Editing a minibinder against an HTH marR-type domain-containing protein

The target is an HTH marR-type domain-containing protein from Bacillales.

Target sequence: MSRTQDELGLLLSRTYLSLKRETSRMLQEFELTPEQFSLIAELDKQDNITQKELADLTEREQTTVTKIVDKLVKKGLVTRGHDPHDRRAIRLQITAEGRELVKDIKPKIEEIENHAYIGFQRKDIELLHTLIRKLHQNLQ

Starting binder: PDLREVAYLRQMLRIVRGYEAELKRRLAKAKADDDDEDARESAGLLAIFQYYIRSYQRRLRRALAQ

In silico complex, binder last:
Amino acid sequence: MSRTQDELGLLLSRTYLSLKRETSRMLQEFELTPEQFSLIAELDKQDNITQKELADLTEREQTTVTKIVDKLVKKGLVTRGHDPHDRRAIRLQITAEGRELVKDIKPKIEEIENHAYIGFQRKDIELLHTLIRKLHQNLQ
Amino acid sequence: PDLREVAYLRQMLRIVRGYEAELKRRLAKAKADDDDEDARESAGLLAIFQYYIRSYQRRLRRALAQ
């Protein structure tokens, strides 16, 4: 059996930990966790959605999203409102302060990614994305 | 024993034990902070690294027995 197959889980885990460590260090300047940033970044892309929709989009459990949103609301980055057609549904909106944070953070995420891809050609990056998506899909 | 394989396996054990220690600290901190998502992630990653520790330990024992 190939050593590549035997060690794929370790390689993926080490790579993920390295990326998360860099992202977490950068986000400390903004008093955010990576999890908090991922939710406001999604709301910046698709605002005025329910907590269920945000949970589905981010592949998180709804209870987890609720806890993270609570912290984002306390920080003034997200607001909650009722859906006029379903009063039990809570719709989430990113605030102007939240959008400004996403705007400030996005270039720093790009810097981390650019460093990670040193020595890669564009076609290699595109192939890597394709292969990782296929792997993820096979594991669903 | 194949001395290059033994040296490699010892090196890998040092590396993966370092990650284990880091993840144990992250898990304890996540629990203290009531951070369920980080606790769940840290526990999952910890299990992966503990699997590799056991795997490298078995391979090292076999290599030293030759």

All structures and outcomes here are computed predictions, not measurements.

Trial 1 makes Y19D in the binder's first helix, where the tyrosine lies against target R14 and L17. The model estimates that the edit greatly boosts binding. D19 forms a salt bridge with target R14 and still touches L17, although binder L45 and F49 lose contact with that leucine. A carboxylate probably suits the positive arginine better than an aromatic ring does. This variant becomes the current lead.

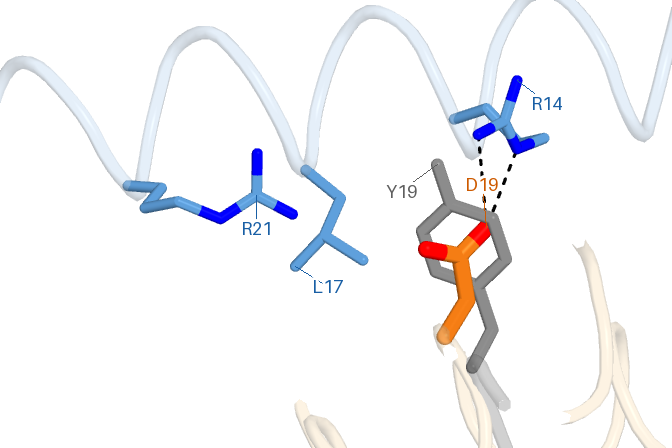
Y19D near target R14, L17 and R21, with the old side chain gray, the new one orange and target residues blue. Each close-up shows one of several predicted models, with close polar atoms joined by dashes; the text follows the consensus of the predictions, so the two can differ.

Trial 2 makes R59T in the second helix, replacing an arginine close to the like charge of target R3. Benchmarked against the current lead, the variant ranks about equally for predicted binding. T59 has no lasting target contact, and the repulsion it removes apparently costs little. The edit is not kept.

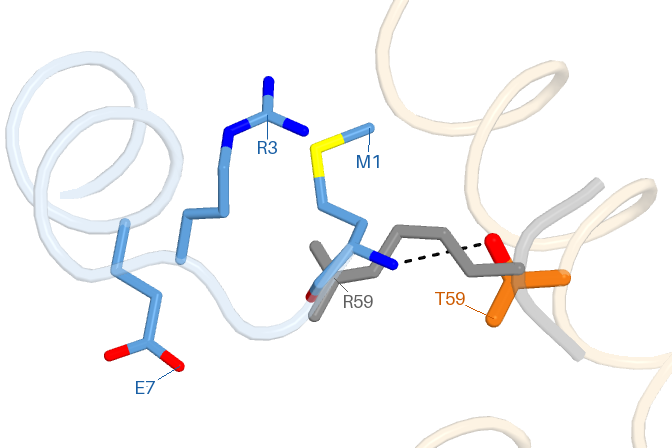
R59T with target M1, R3 and E7.

Trial 3 makes S55R at a second-helix position with no consistent target contact. The model output is essentially unaltered binding. R55 only grazes target D6, probably too loosely to benefit from the opposite charge. The binder keeps S55.

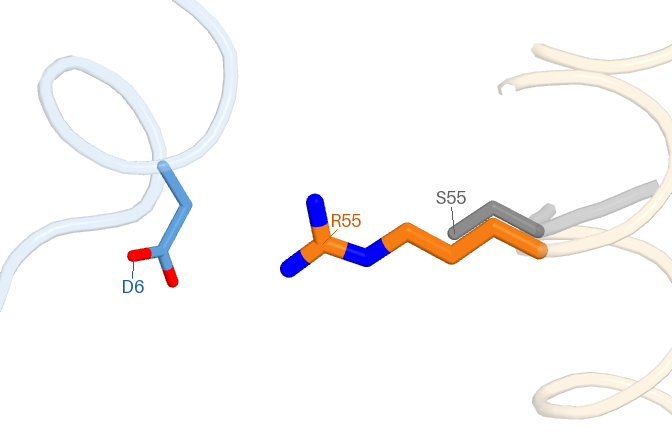
S55R with target D6.

Trial 4 combines R26M, D35G and L45M. Binder R26, in the first helix, brushes target L17, K20 and R21; loop residue D35 sits near the like charge of target E35; and L45, in the second helix, rests on target Y16. In predicted binding, the set improves on the current lead. M26 packs against target K20 and R21, M45 spans target Y16, L17 and K20, and G35 only skims target T33 and E35. Nearby, binder D34 gains a salt bridge to target K71, while binder D36 loses one to target K67. Less charge repulsion and wider nonpolar packing may both help, but no edit can be credited alone. All three are carried forward.

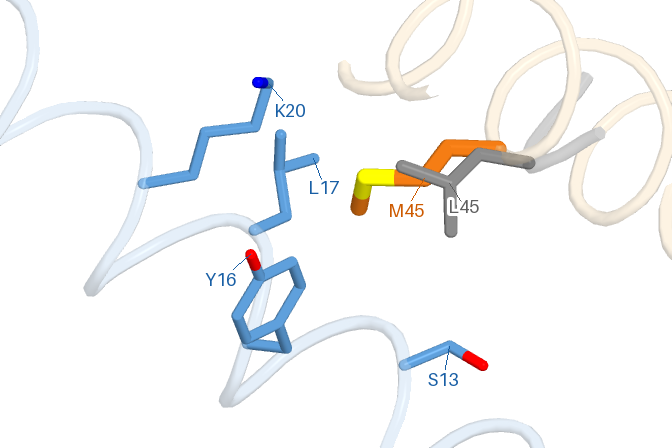
L45M with target S13, Y16, L17 and K20.

Trial 5 makes E37K in the second helix. The glutamate forms a salt bridge with target R60 and, despite their like charges, packs against target E35 with a backbone hydrogen bond. The model estimates that the edit sharply diminishes binding. K37 pairs with target E59 instead and still touches R60. The new pairing apparently cannot make up for putting a positive charge beside that arginine. The edit is dropped.

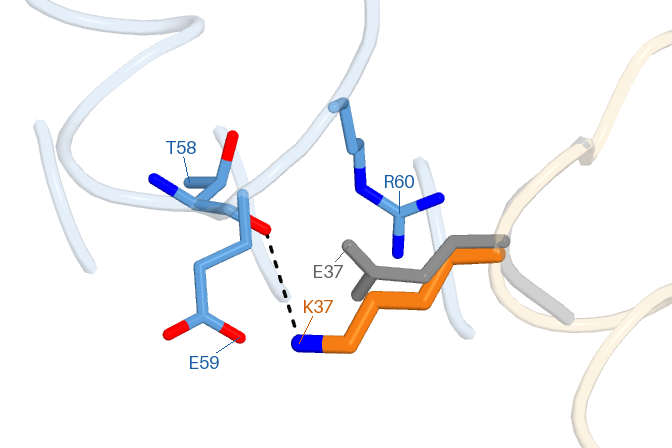
E37K with target T58, E59 and R60, the old binder laid onto the new pose.

Trial 6 makes M45P, replacing the methionine that covers target Y16, L17 and K20. Against the current lead, the variant ranks lower for predicted binding. The pose shifts, and P45 touches target S13 and Y16 but no longer L17 or K20. Proline has less reach and may also distort the helix. M45 stays.

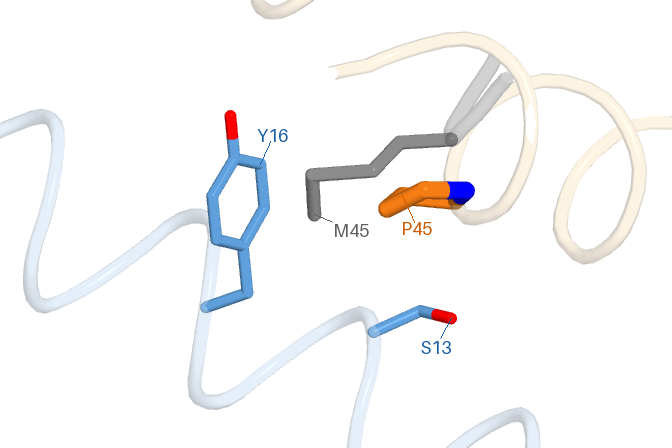
M45P with target S13 and Y16, the old binder laid onto the new pose.

Trial 7 makes D38G in the second helix. The aspartate forms a salt bridge with target K20, rests on P34 and has a backbone hydrogen bond to E35. The model output is impaired binding. G38 makes only glancing contacts, and binder D34 loses its bonds to target K71. The lost charge pairing and glycine's flexibility are plausible causes. D38 stays.

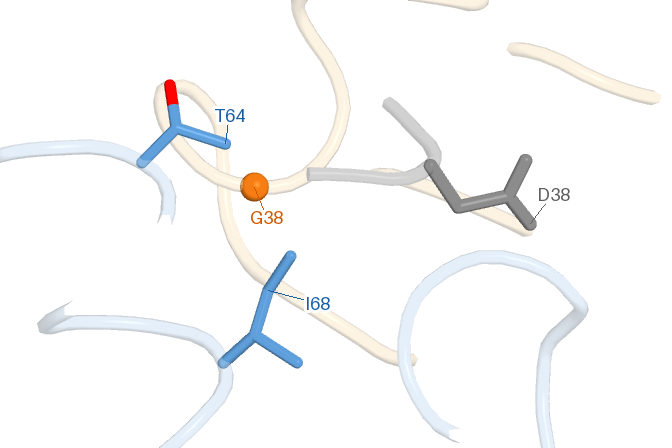
D38G with target T64 and I68, the old binder laid onto the new pose.

Trial 8 combines L3W, E5D and F49Q. In the first helix, L3 has no stable target contact and E5 grazes target R3; in the second, F49 lies across target L10, S13, R14 and L17. In predicted binding, this is a large step backward from the current lead. W3 finds no partner, D5 forms a salt bridge with target R3, and Q49 only hydrogen-bonds to target S13. Lost aromatic packing is the likeliest cause, though it is not tested alone. None of the edits is kept.

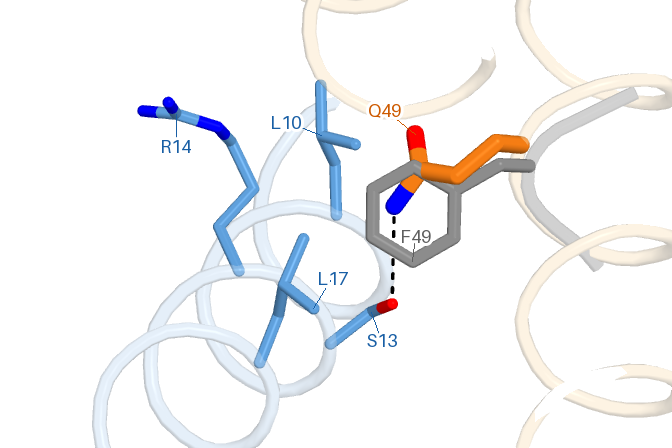
F49Q with target L10, S13, R14 and L17.

Trial 9 combines R4Q, K29D and M45Q. In the first helix, R4 has no regular partner and K29 leans on target Q28, while M45 covers target Y16, L17 and K20 from the second. The model estimates that the set greatly weakens binding. Neither Q4 nor D29 holds a contact, and Q45 merely brushes target S13. As with proline, lost packing at position 45 could explain this, but the other edits may contribute. The set is dropped.

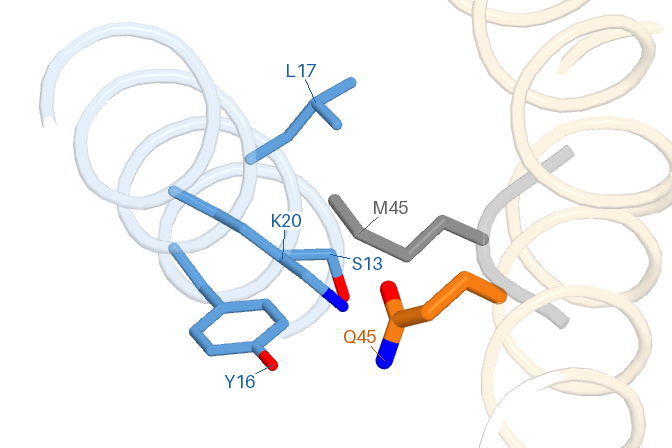
M45Q with target S13, Y16, L17 and K20.

Trial 10 makes E37H, again replacing the glutamate that meets target E35 and R60. Compared with the current lead, the variant ranks far lower for predicted binding. H37 hardly reaches target E35, R60 or T64. Since mostly neutral histidine fares poorly, as lysine does, the missing salt bridge to target R60 is a likely shared cause. E37 stays.

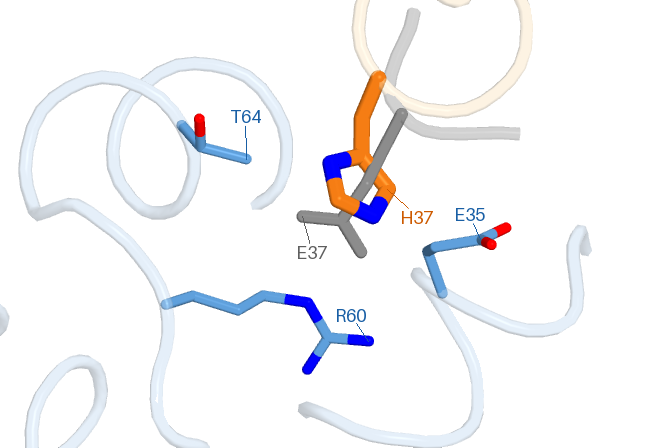
E37H with target E35, R60 and T64.

Trial 11 makes Y56K in the second helix, where the tyrosine rests against target L10. The model output is strongly impaired binding. K56 only skims target E7 and L10, forming no salt bridge. A flexible, charged chain probably covers the leucine less well than a broad ring. The edit is dropped.

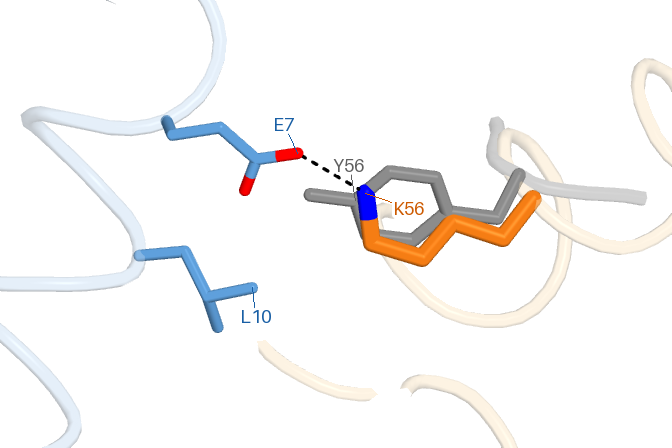
Y56K with target E7 and L10.

Trial 12 makes L3Y near the binder's N-terminus, where the leucine has no lasting target contact. In predicted binding, it is neither a clear gain nor a clear loss relative to the current lead. Y3 also finds no partner, consistent with a position outside the interface. L3 stays.

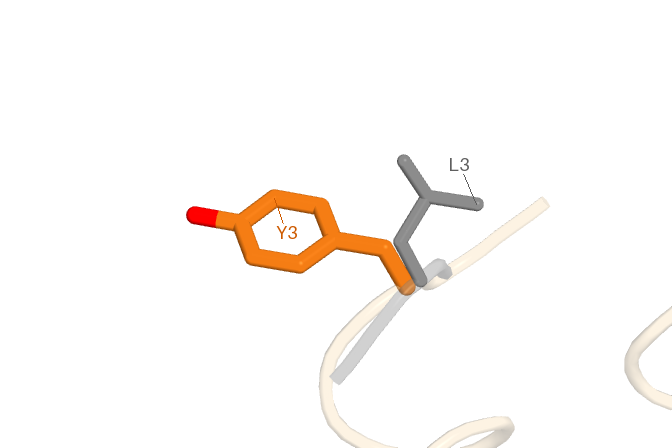
L3Y, with no target residue close enough to draw.

Trial 13 combines E5T, L23A and D38L. Binder E5 grazes target R3, L23 in the first helix sits against target L17, and D38 pairs with target K20. The model estimates that the set greatly diminishes binding. The pose shifts, T5 and A23 hold no contacts, and L38 lies against target E35 and T64. Losing the salt bridge and the leucine packing may both matter, but their shares cannot be separated. The set is dropped.

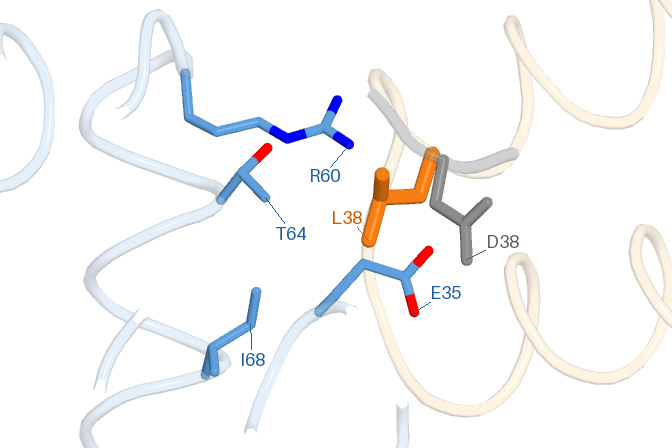
D38L with target E35, R60, T64 and I68, the old binder laid onto the new pose.

Trial 14 combines D36E, E41H and S42F in the second helix. D36 has a backbone hydrogen bond to target E35, E41 hydrogen-bonds to target Y16 and forms a salt bridge with K20, and S42 brushes that lysine. Against the current lead, the variant ranks far lower for predicted binding. E36 pairs with target K67, H41 keeps target Y16 but loses the salt bridge, and F42 presses on target K20 while binder M45 loses contact with it. Disruption around this lysine is a plausible cause, though no edit is isolated. None is kept.

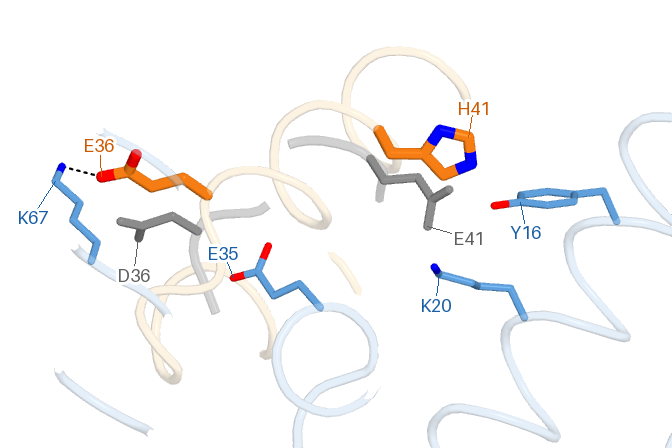
E41H and D36E with target Y16, K20, E35 and K67.

Trial 15 makes I48N in the second helix, where the isoleucine scarcely meets target S13. The model output is improved binding. N48 hydrogen-bonds to that serine, and binder M26 gains contact with target L17. A small amide probably suits the serine hydroxyl better than a branched hydrocarbon does. The edit joins the current lead.

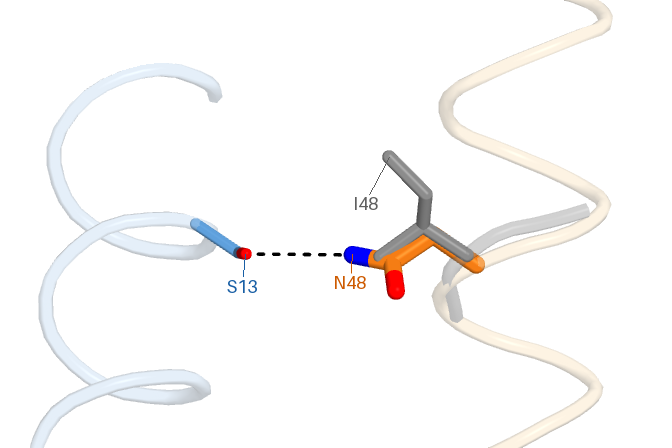
I48N with target S13.

Trial 16 combines D33G, D34S and D38S in and around the binder's loop. D33 grazes target T33, D34 has a backbone hydrogen bond to target K71, and D38 pairs with target K20 and rests on P34. In predicted binding, the set is a large step backward from the current lead. G33 makes only faint contacts, S34 lies against target K71, and S38 hydrogen-bonds to target E35. The salt bridge from position 38 disappears, as does that between binder E22 and target R21. This fits the other replacements of D38, although the loop edits may share responsibility. The set is dropped.

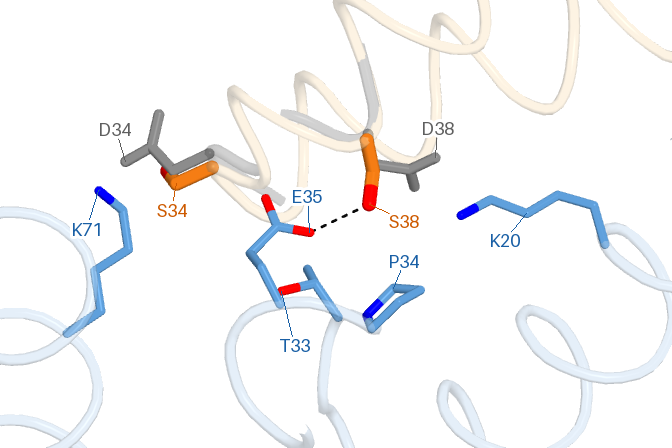
D38S and D34S with target K20, T33, P34, E35 and K71.

The best design carries Y19D, R26M, D35G, L45M and I48N. It ranks far above the start for predicted binding, and its interface is modelled with confidence.

Final binder: PDLREVAYLRQMLRIVRGDEAELKRMLAKAKADDGDEDARESAGMLANFQYYIRSYQRRLRRALAQ

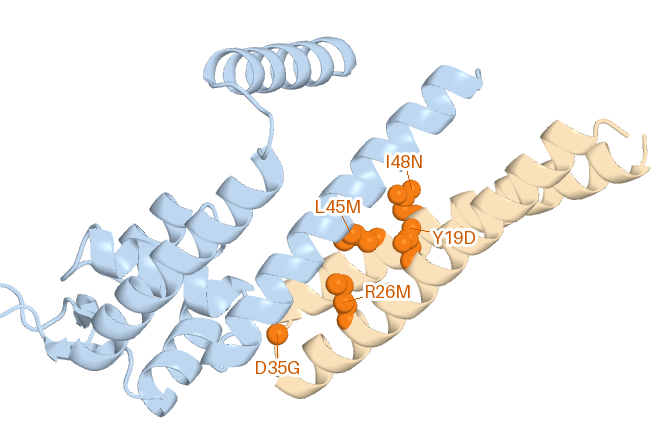
The final complex, with the target pale blue, the binder pale orange and side chains that differ from the start as orange spheres.

The predictions favor acidic binder residues facing the target's positive charges: D19 at target R14, E37 at target R60, and D38 at target K20. Binder E41 probably helps at that lysine too, though it is only changed within a group. They also favor nonpolar cover along the target helix from L10 to R21, with aromatic rings at binder position 56 and probably 49, methionine at 45 and, less certainly, leucine at 23 and methionine at 26. At binder position 48, they prefer a small hydrogen-bonding side chain facing target S13.

The edits tested alone at binder positions 3, 55 and 59 make little predicted difference. The predictions argue against removing the paired acids, swapping the main packing residues for polar or charged ones, and placing glycine at binder position 38 or proline at 45.